# Substitutions in a Nanobody against a Bacterial DUF6883 Domain-Containing Protein

Target, the bacterial DUF6883 domain-containing protein: MRIRPDATISRDKLVKYLLVSRPWDDKSVFLSRAGYTLANPDDLEHAIRELAASVGASEDARNEYGVFWRVEGELVGPLARLAVELIWMRRQINERFPFVALKPRRVPKKPAKPGDSHVA

Starting nanobody: QVQLVESGGGSVQAGGSLRLSCAASGSLSRFEGVGWFRQAPGKEREGVAALNTYSGKTYYADSVKGRFTVSLDNAKNTVYLQMNSLKPEDTALYYCAASYSFGFVFGDHYEIAYWGQGTQVTVSA

Computed backbone of the complex, before any changes:
């Protein structure tokens, strides 16, 4: 399934969440590598919409308020491309489709620490 | 679908300690934020402590900084809350939560993917 073109991206998600330096959920440093800052929030919105239009979404989770859909791919920014996951939610109550989150996608490559293993 | 089950609640005297556990029935690696909320009688549910699963960075409400520690054991899919120097104002129902985004959803109910049922913590003077 593809995310609908009328899916919403709130301004606050851009200027109060993604592009703001925060002590505990700081995505602004990651996004700045591609040239996204508070100076160009519309560029980030456009890139998010372009990615969501170009790649199929898969169901990722459900709660009592709706269904979460995941889009994986690359944001194409002015300075670089970023591997990301986008999370969208189809609301049960009105079937609106708000953007929820952008997460750095873990690129499949080896960790630098060889002793990092899972032990029971 | 993931289920979250809290345990470790109970009654303690002021100055005491408790450790809460939150066992997940599936992997938490899909969620950027895992952590704890609480709700005292007559109050709104508030964020207490949370951990970013990708960076390992932690966040604490000002009222619990220096007293509470959140941690994650990925191998056991278990989130912990170590609560030290407990005060009567810490009395509440404590909920485990898993979220896609930590920053905007720390007090925002509908964007949290999974909630636990809650475990009661009661701190007497």
């Amino acid at each position: 399934m593809r995310i609908r073109p009328d899916a919403t991206i709130s301004r606050d998600k851009l200027v109060k969440y993604l592009l703001v330096s925060r002590p505990w959920d700081d995505k602004s440093v990651f996004l700045s590598r591609a040239g996204y800052t508070l100076a160009n929030p519309d560029d980030l919105e456009h890139a998010i919409r372009e990615l969501a239009a170009s790649v199929g979404a898969s169901e990722d989770a459900r709660n009592e308020y709706g269904v979460f859909w995941r889009v994986e791919g690359e944001l194409v920014g002015p300075l670089a491309r970023l591997a990301v996951e986008l999370i969208w939610m189809r609301r049960q109550i009105n079937e609106r489709f708000p953007f929820v989150a952008l997460k750095p996608r873990r690129v499949p490559k080896k960790p630098a620490k060889p002793g990092d293993s899972h032990v029971a | 679908q993931v289920q979250l089950v809290e345990s470790g609640g109970g009654s303690v005297q002021a100055g005491g300690s408790l450790r809460l556990s939150c066992a997940a029935s599936g992997s938490l690696s899909r969620f950027e934020g895992v952590g704890w909320f609480r709700q005292a009688p007559g109050k709104e549910r508030e964020g207490v402590a949370a951990l970013n699963t990708y960076s390992g960075k932690t966040y604490y409400a000002d009222s619990v900084k220096g007293r509470f520690t959140v941690s994650l054991d990925n191998a056991k899919n278990t989130v912990y809350l170590q609560m030290n120097s407990l005060k009567p104002e810490d009395t509440a129902l404590y909920y485990c939560a898993a979220s896609y985004s930590f920053g905007f959803v720390f007090g925002d109910h509908y964007e949290i993917a999974y909630w636990g049922q809650g475990t009661q913590v009661t701190v007497s003077a």

Residues are numbered sequentially along each chain shown. The structures and the outcomes alike are computed, not measured, and whether any of these designs really binds is unknown.

The modelled site on the target mixes charge with exposed rings. Helices supply Lys13, Tyr17 and Lys27; strands supply Asp60, Ala61, Arg62, Asn63, Phe68, Arg91, Val100, Ala101 and Lys103, among others; loops add Trp24, Asp25 and Tyr65. The starting binder meets this surface mostly through CDR3. Its Tyr100 hydrogen-bonds to target Asp60 and lies against Phe68 and Ile87, its Phe102 rests on Trp24, and its Glu111 forms a salt bridge with Lys13. From CDR1, Arg30 pairs with Asp60 and Glu32 with Lys27.

## 1. Tyr110→Ser + Ala113→Pro

The complex between the target and the Tyr110→Ser + Ala113→Pro mutant is predicted to bind more tightly than the starting design. Both positions lie in CDR3. Tyr110 packs on target Tyr65, Met89 and Arg91; Ser110 keeps the backbone hydrogen bond to Asn63 and the contact with Tyr65, and its side chain hydrogen-bonds to Arg91. Pro113 packs on Phe68, which Ala113 only grazes. Binder Asp108 also gains a salt bridge with Arg91. A plausible reason is that these polar contacts with Arg91 outweigh the lost tyrosine packing, though the two substitutions are not separated. Both are carried forward.

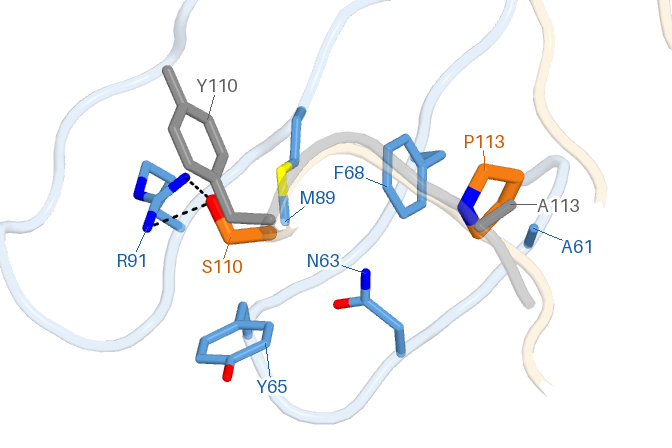
Close-up of Tyr110→Ser + Ala113→Pro with target residues Asn63, Tyr65, Phe68 and Arg91 among those drawn; the old side chain is gray, the new one orange and the target blue. In every panel, a dashed line is a polar contact in that particular model; only those that persist from model to model count as bonds in the text.

## 2. Asn52→Trp + Tyr54→Gln + Ser101→Tyr + Asp108→Glu

The Asn52→Trp + Tyr54→Gln + Ser101→Tyr + Asp108→Glu form of the binder is predicted to grip the target less tightly than the running best. In CDR2, the Asn52 side chain hydrogen-bonds to the backbone of target Trp24, whereas Trp52 packs on that residue; Gln54 loses a marginal contact with Lys103. In CDR3, Tyr101 packs on Lys13 and Tyr17, but Glu108 no longer reaches Arg91, and Phe106 leaves Trp24. The lost salt bridge may contribute, but the set does not show which substitution is responsible. None is kept.

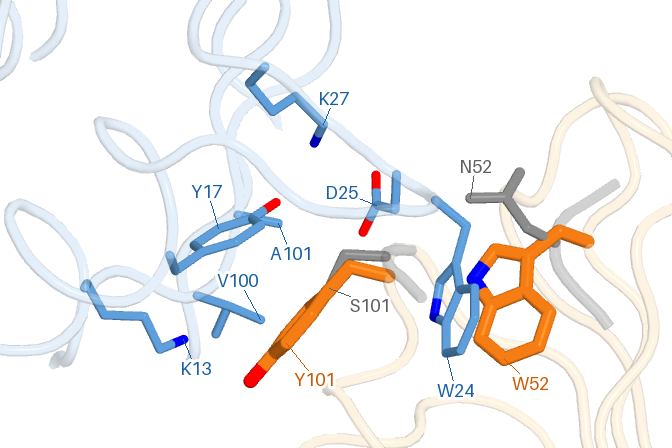
Close-up of Ser101→Tyr and Asn52→Trp, with target residues Lys13, Tyr17, Trp24 and Ala101 among those drawn.

## 3. Ser99→Ala + Ser101→Tyr

The Ser99→Ala + Ser101→Tyr mutant is expected to gain affinity for the target. Position 99, in CDR3, has no steady target contact before or after. Nearby, Ser101 makes only marginal contacts with Tyr17, Lys27 and Ala101, while Tyr101 packs on Tyr17 and Ala101. The larger aromatic side chain probably covers more of this patch, although the contribution of Ala99 is untested on its own. Both substitutions are carried forward, so Tyr101 now appears in a favored combination after an unfavored one.

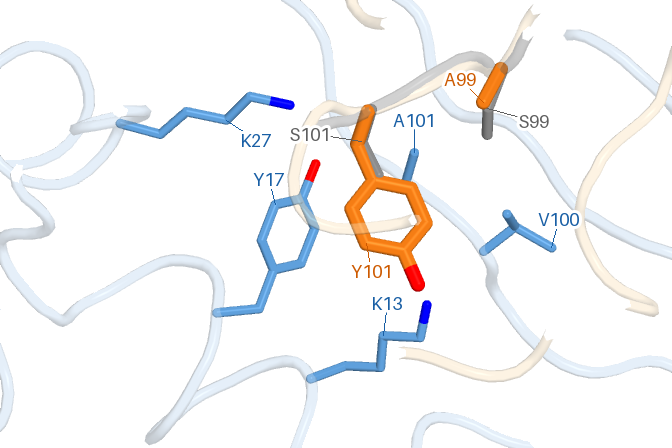
Close-up of Ser101→Tyr and Ser99→Ala, with target residues Lys13, Tyr17, Lys27, Val100 and Ala101 drawn.

## 4. Tyr100→Gly + Phe102→Gly

This mutant combines Tyr100→Gly + Phe102→Gly in CDR3. Predicted call: it reduces binding by a large margin. In the running best, Tyr100 hydrogen-bonds to target Asp60 and packs on Asp60, Phe68 and Ile87, while Phe102 packs on Trp24. The mutant's placement is too uncertain for its new contacts to be read. Glycine has no side chain to replace either ring, which probably explains much of the loss, but the pair does not divide it between the positions. The running best is unchanged.

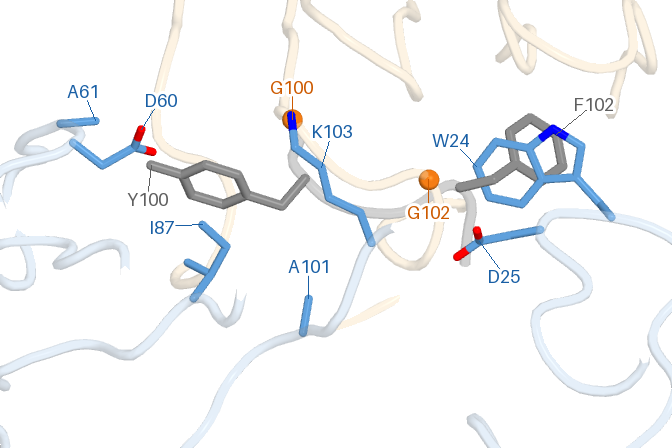
Close-up of Tyr100→Gly and Phe102→Gly, with target residues Trp24, Asp60, Ala61 and Ile87 among those drawn.

## 5. Phe31→Met + Tyr54→Asp

As far as binding the target goes, Phe31→Met + Tyr54→Asp is predicted to be beneficial. In CDR1, Phe31 has no steady contact, and Met31 makes only a slight one with target Lys103. In CDR2, Tyr54 and Asp54 both touch Lys103 lightly. Elsewhere, the backbone of Ser29 gains a hydrogen bond to Lys103, while the Tyr114 side chain loses one to the backbone of Asp60. An acidic side chain near a lysine is electrostatically sensible, but the contacts are too slight to settle the cause. Both substitutions are carried forward.

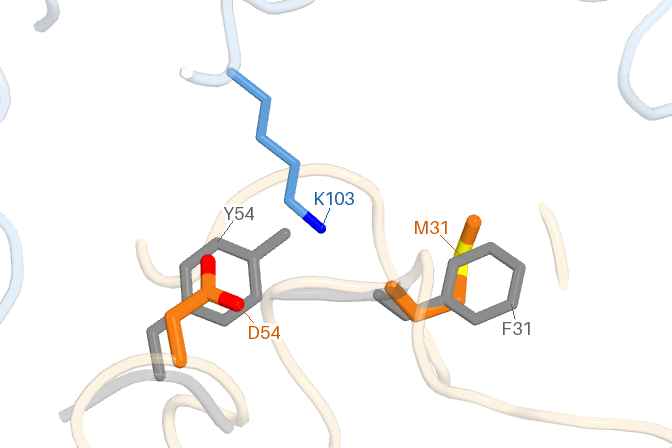
Close-up of Tyr54→Asp and Phe31→Met, with target residue Lys103 drawn.

## 6. Tyr101→Leu + Phe106→Glu + Glu111→Asp + Tyr114→Arg

Under Tyr101→Leu + Phe106→Glu + Glu111→Asp + Tyr114→Arg, predicted binding to the target is far worse. All four positions are in CDR3. Leu101 moves from target Tyr17 and Ala101 to Trp24 and Asp25. Glu106 leaves Trp24 for Tyr17 and a salt bridge with Arg22. Asp111 pairs with Arg91 instead of Lys13 and loses the packing on Val100, while Arg114 loses the contact that Tyr114 makes with Ala61. New salt bridges evidently do not compensate for the rearrangement, whose cost cannot be assigned to one residue. The substitutions are dropped.

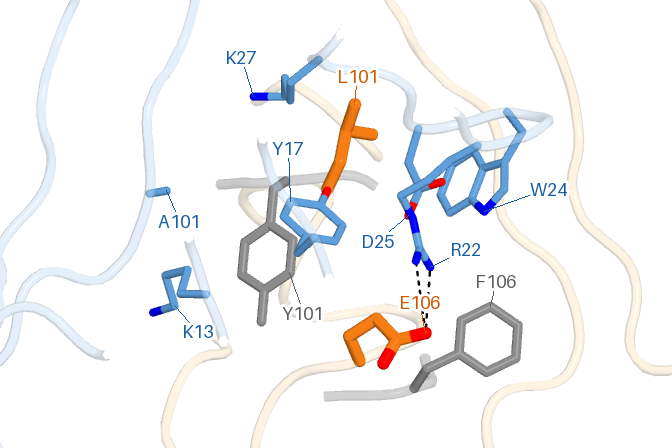
Close-up of Tyr101→Leu and Phe106→Glu, with target residues Tyr17, Arg22, Trp24 and Asp25 among those drawn.

## 7. Lys57→Ser + Val105→Leu + Phe106→Arg + Pro113→Ala

The complex between the target and the Lys57→Ser + Val105→Leu + Phe106→Arg + Pro113→Ala mutant is predicted to be tighter than that of the running best. Ser57, in CDR2, retains only a slight contact with target Trp24. In CDR3, position 105 makes no steady contact in either form, Arg106 gives up the packing of Phe106 on Trp24, and Ala113 gives up that of Pro113 on Phe68. The framework residue Gln1 gains a side-chain hydrogen bond to the backbone of Arg62, while Arg30 loses a backbone hydrogen bond to Lys103. These contacts do not clearly explain the gain. All four substitutions are carried forward, returning position 113 to its starting residue.

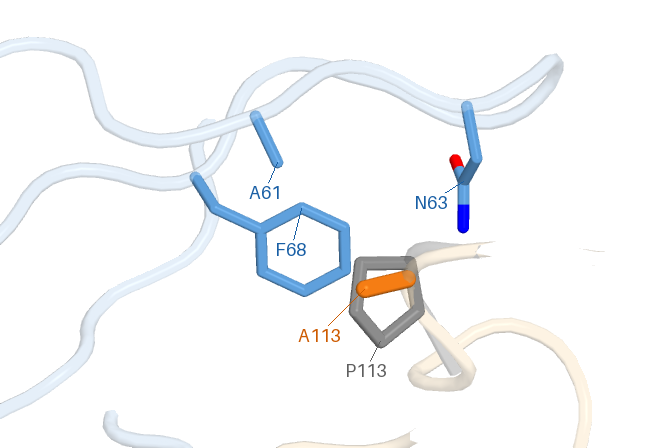
Close-up of Pro113→Ala, with target residues Ala61, Asn63 and Phe68 drawn.

## 8. Asp54→Tyr + Tyr101→Glu

The Asp54→Tyr + Tyr101→Glu form of the binder is predicted to grip the target less tightly. Tyr54, in CDR2, touches Lys103 as lightly as Asp54 does. In CDR3, Tyr101 packs on target Tyr17, Val100 and Ala101; Glu101 keeps the first and last of these and forms salt bridges with Lys13 and Lys27. However, Glu111 loses its own salt bridge with Lys13. One inference is that the new acid competes for a lysine already in use, so little charge pairing is gained. Neither substitution is retained.

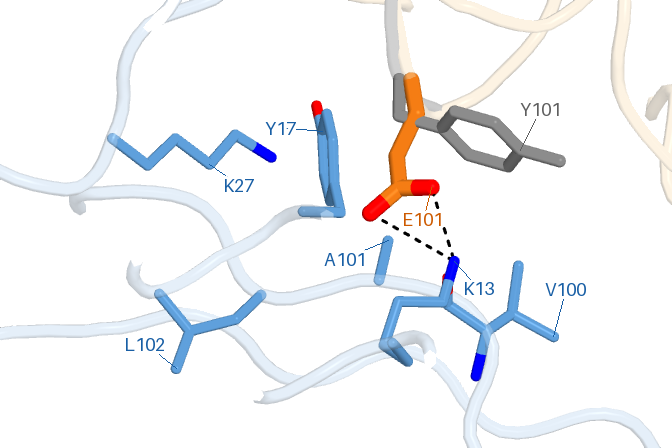
Close-up of Tyr101→Glu, with target residues Lys13, Tyr17, Lys27 and Val100 among those drawn.

## 9. Tyr100→Asn + Tyr114→Arg

The Tyr100→Asn + Tyr114→Arg mutant is expected to lose much of its affinity for the target. Both changes are in CDR3, and the modelled binder sits differently on the target. Asn100 hydrogen-bonds to Asn63 and packs on Phe68, without the contacts that Tyr100 makes with Asp60 and Ile87. Arg114 pairs with Glu64 and packs on Tyr65, whereas Tyr114 packs on Ala61. Asparagine's smaller, non-aromatic side chain is a likely weakness, but the shifted pose and the second substitution blur the cause. The running best stands.

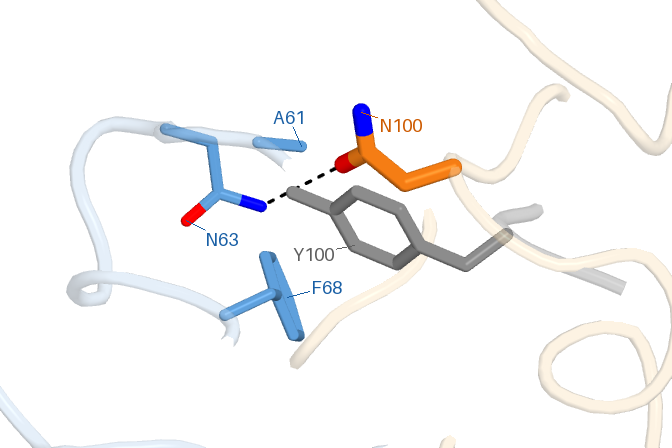
Close-up of Tyr100→Asn, with the old binder laid onto the new pose and target residues Ala61, Asn63 and Phe68 drawn.

## 10. Asn52→Leu + Tyr100→Trp

Examined here is Asn52→Leu + Tyr100→Trp. Predicted call: it strongly reduces binding. Asn52, in CDR2, only brushes target Trp24, while Tyr100, in CDR3, hydrogen-bonds to Asp60 and packs on Asp60, Phe68 and Ile87. The mutant has no reliable placement from which to read replacements. Tryptophan keeps aromaticity but is larger than tyrosine, so a poor fit at position 100 is a reasonable inference, not an isolated effect. Both substitutions are rejected.

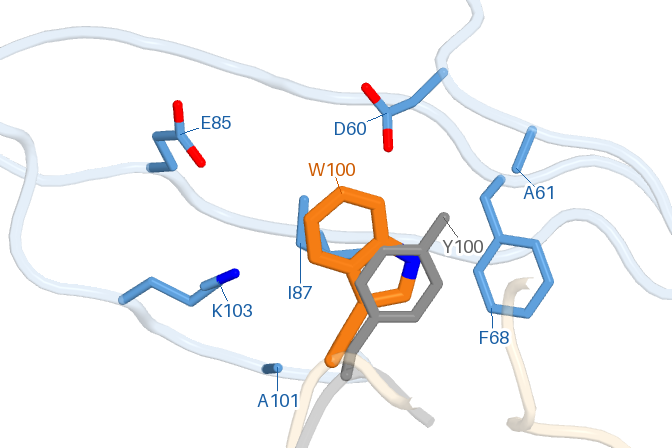
Close-up of Tyr100→Trp, with target residues Asp60, Phe68, Glu85 and Ile87 among those drawn.

## 11. Ser110→Lys + Ile112→Tyr

As far as binding the target goes, Ser110→Lys + Ile112→Tyr is predicted to be highly detrimental. In CDR3, both residues keep their backbone hydrogen bonds to target Asn63, and Lys110 still packs on Tyr65. What disappears is the side-chain hydrogen bond from Ser110 to Arg91; Lys110 instead places like charge close to that arginine. Repulsion there probably contributes, while any cost of Tyr112 remains unresolved. Neither substitution is carried forward.

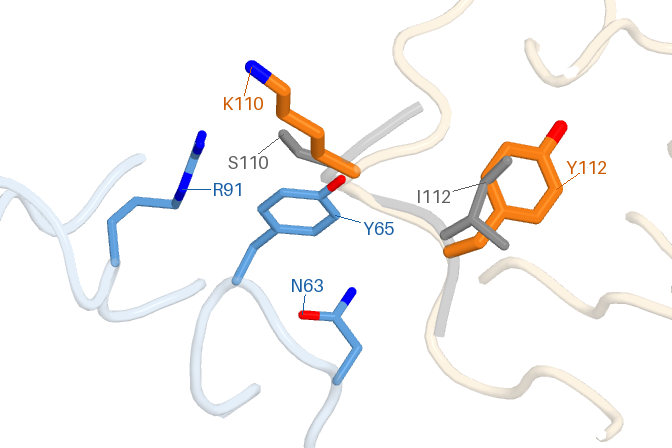
Close-up of Ser110→Lys and Ile112→Tyr, with target residues Asn63, Tyr65 and Arg91 drawn.

## 12. Tyr100→Val + Phe102→Lys

Under Tyr100→Val + Phe102→Lys, predicted binding to the target is much worse. These CDR3 positions normally contact two neighboring patches: Tyr100 meets target Asp60, Phe68 and Ile87, and Phe102 packs on Trp24 and Asp25. The mutant's own contacts cannot be assigned with confidence. Valine cannot make tyrosine's side-chain hydrogen bond, and lysine lacks an aromatic ring, so both changes may contribute. The running best is retained.

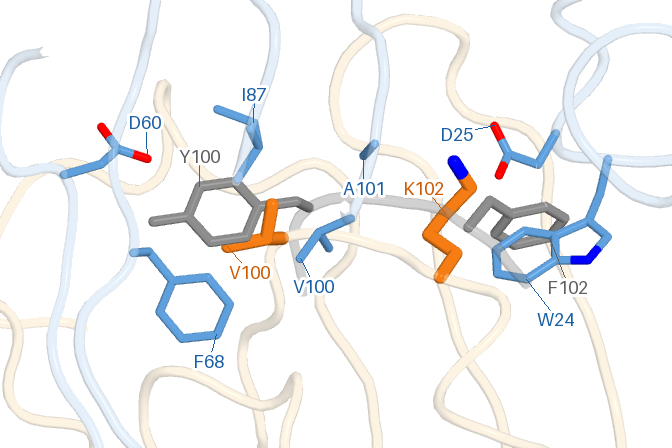
Close-up of Tyr100→Val and Phe102→Lys, with target residues Trp24, Asp25, Asp60 and Phe68 among those drawn.

## 13. Ser57→Asn + Tyr101→Leu

The complex between the target and the Ser57→Asn + Tyr101→Leu mutant is predicted to be weaker than that of the running best. In CDR2, the Asn57 side chain hydrogen-bonds to the backbone of target Pro23 and packs on Trp24, which Ser57 only grazes. In CDR3, Leu101 still packs on Tyr17 and Ala101 but loses Val100. Asn52 and Asp108 also gain polar contacts, with the Trp24 backbone and Arg91 respectively. Loss of the aromatic ring at 101 may matter, but the contact changes do not explain the outcome well. The mutant is set aside.

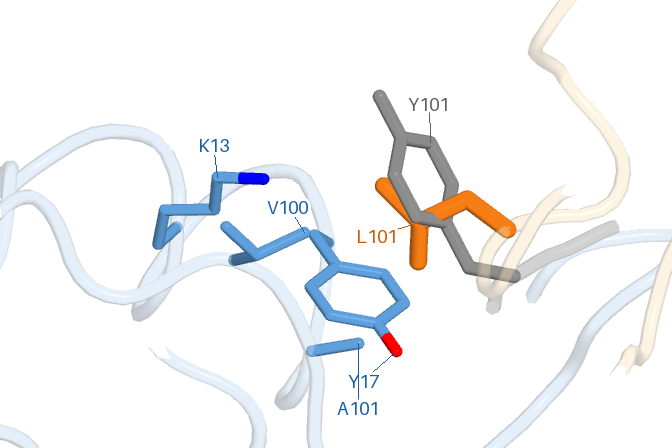
Close-up of Tyr101→Leu, with target residues Lys13, Tyr17, Val100 and Ala101 drawn.

## 14. Glu32→Arg + Tyr100→Leu + Phe102→Tyr + Ser110→Asn

The Glu32→Arg + Tyr100→Leu + Phe102→Tyr + Ser110→Asn form of the binder is predicted to grip the target far less tightly. In CDR1, Glu32 forms a salt bridge with target Lys27, though it also lies near Asp25. The other three positions, in CDR3, supply the contacts with Asp60, Trp24 and Arg91 described above. No dependable pose shows what replaces them. Reversing the charge opposite Lys27 is one likely cost, but four simultaneous changes prevent any division of the loss. None is adopted.

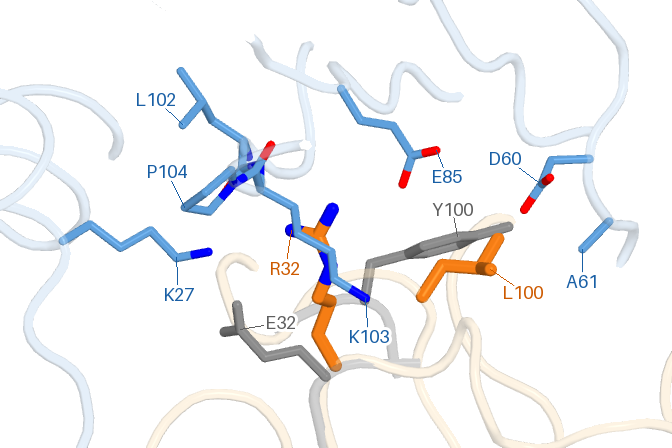
Close-up of Tyr100→Leu and Glu32→Arg, laid onto the earlier design's pose, with target residues Lys27, Asp60, Ala61 and Glu85 among those drawn.

## 15. Tyr101→Ile + Ser110→Asn

The Tyr101→Ile + Ser110→Asn mutant is expected to lose a great deal of affinity for the target. In CDR3, Ile101 keeps target Tyr17 and Ala101, gains Asp25 and loses Val100. Asn110 loses both hydrogen bonds made by Ser110, to Asn63 and Arg91, along with the packing on Tyr65; only slight contacts with Phe68, Met89 and Val100 remain. The missing polar contacts are a plausible cause, although Ile101 may also contribute. The running best is unchanged.

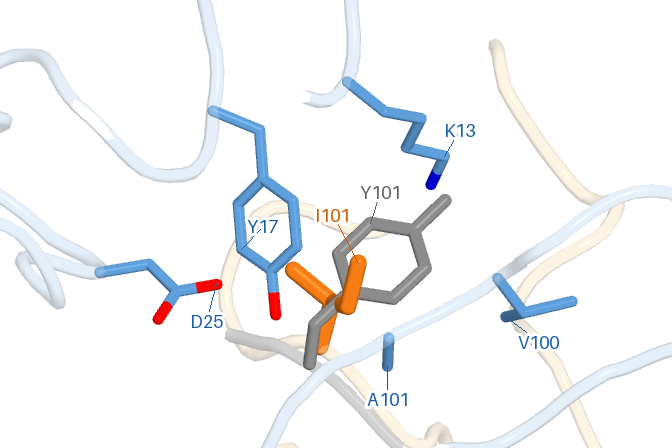
Close-up of Tyr101→Ile, with target residues Lys13, Tyr17, Asp25, Val100 and Ala101 drawn.

## 16. Met31→Asn + Ala113→Trp

This mutant carries Met31→Asn + Ala113→Trp. Predicted call: it sharply reduces binding. Met31, in CDR1, makes a slight contact with target Asp60; Ala113, in CDR3, lies lightly against Ala61, Arg62, Asn63 and Phe68. The new contacts cannot be read reliably. Tryptophan is far bulkier than alanine and may not fit this close position, but the contribution of Asn31 is not isolated. Neither substitution is kept.

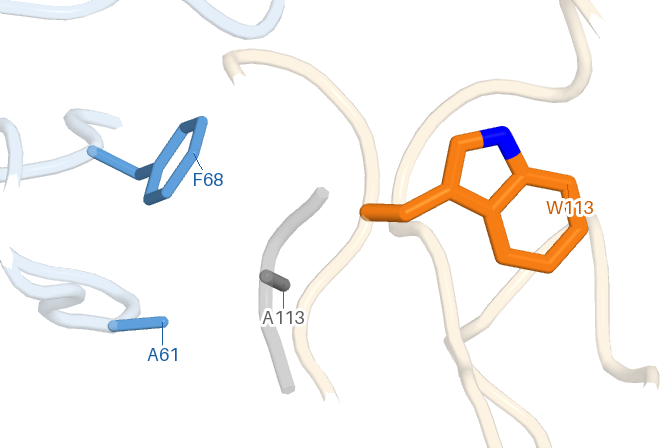
Close-up of Ala113→Trp, laid onto the earlier design's pose, with target residues Ala61 and Phe68 drawn.

## 17. Arg106→Glu + His109→Leu

As far as binding the target goes, Arg106→Glu + His109→Leu is predicted to be neutral. Both CDR3 positions lack steady target contacts before and after the change. That absence offers a simple explanation for the result, even though one substitution reverses charge and the other removes a polar ring. With no predicted advantage, the pair is not carried forward.

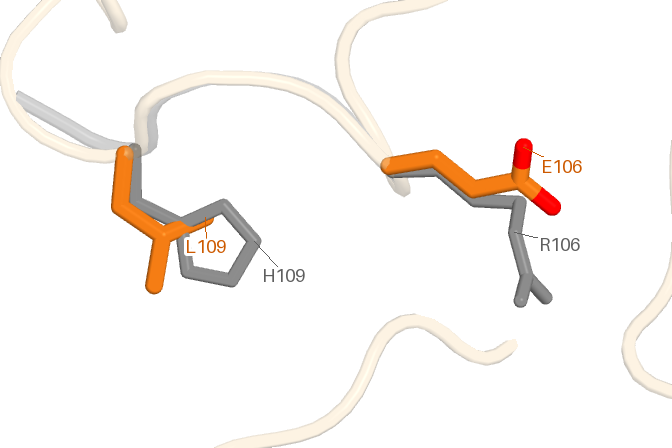
Close-up of Arg106→Glu and His109→Leu, where no target residue is close enough to be drawn.

## The resulting design

The overall best is the mutant adopted in trial 7, predicted to bind far better than the starting design. It differs from the start by Phe31→Met, Tyr54→Asp, Lys57→Ser, Ser99→Ala, Ser101→Tyr, Val105→Leu, Phe106→Arg and Tyr110→Ser.

Final nanobody: QVQLVESGGGSVQAGGSLRLSCAASGSLSRMEGVGWFRQAPGKEREGVAALNTDSGSTYYADSVKGRFTVSLDNAKNTVYLQMNSLKPEDTALYYCAAAYYFGFLRGDHSEIAYWGQGTQVTVSA

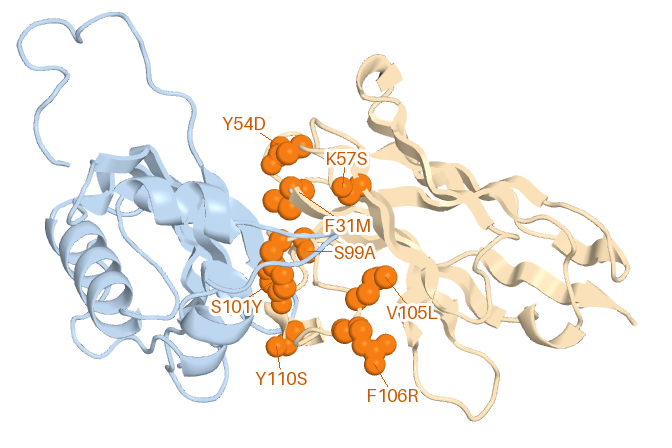
The whole final complex, with the target pale blue, the binder pale orange and the side chains that differ from the start shown as orange spheres.

## What this target wants from a binder

The predictions favor a CDR3-centered interface. Tyrosine at position 100 suits the patch formed by target Asp60, Phe68 and Ile87, combining an aromatic ring with a hydrogen bond. Glycine, asparagine, tryptophan, valine and leucine all accompany large predicted losses there, though always beside another substitution. Phenylalanine at 102 suits Trp24, but its replacements are tested only alongside changes at 100, so its separate importance remains uncertain.

At 101, the predictions favor tyrosine against target Tyr17, Val100 and Ala101; sets containing leucine, isoleucine or glutamate there all fare worse. At 110, a small serine that hydrogen-bonds to Arg91 is favored, while lysine and asparagine appear only in much weaker sets. Position 113 accepts alanine or proline within favored combinations, whereas bulky tryptophan is best avoided. Tyrosine at 114 is the safer choice against Ala61, since both sets with arginine there lose heavily.

Charge needs matching to its surroundings. Glu111 opposite Lys13, Glu32 opposite Lys27 and Arg30 near Asp60 and Glu85 are worth preserving, though Arg30 is never varied and the other two change only within larger sets. Extra charge is not automatically useful: glutamate at 101 gains salt bridges without a predicted benefit. Position 106 appears more permissive, as arginine replaces phenylalanine in a favored set and glutamate then replaces arginine in a neutral one. The predictions therefore favor protecting the central CDR3 contacts first and judging new contacts by the whole interface, not by their number.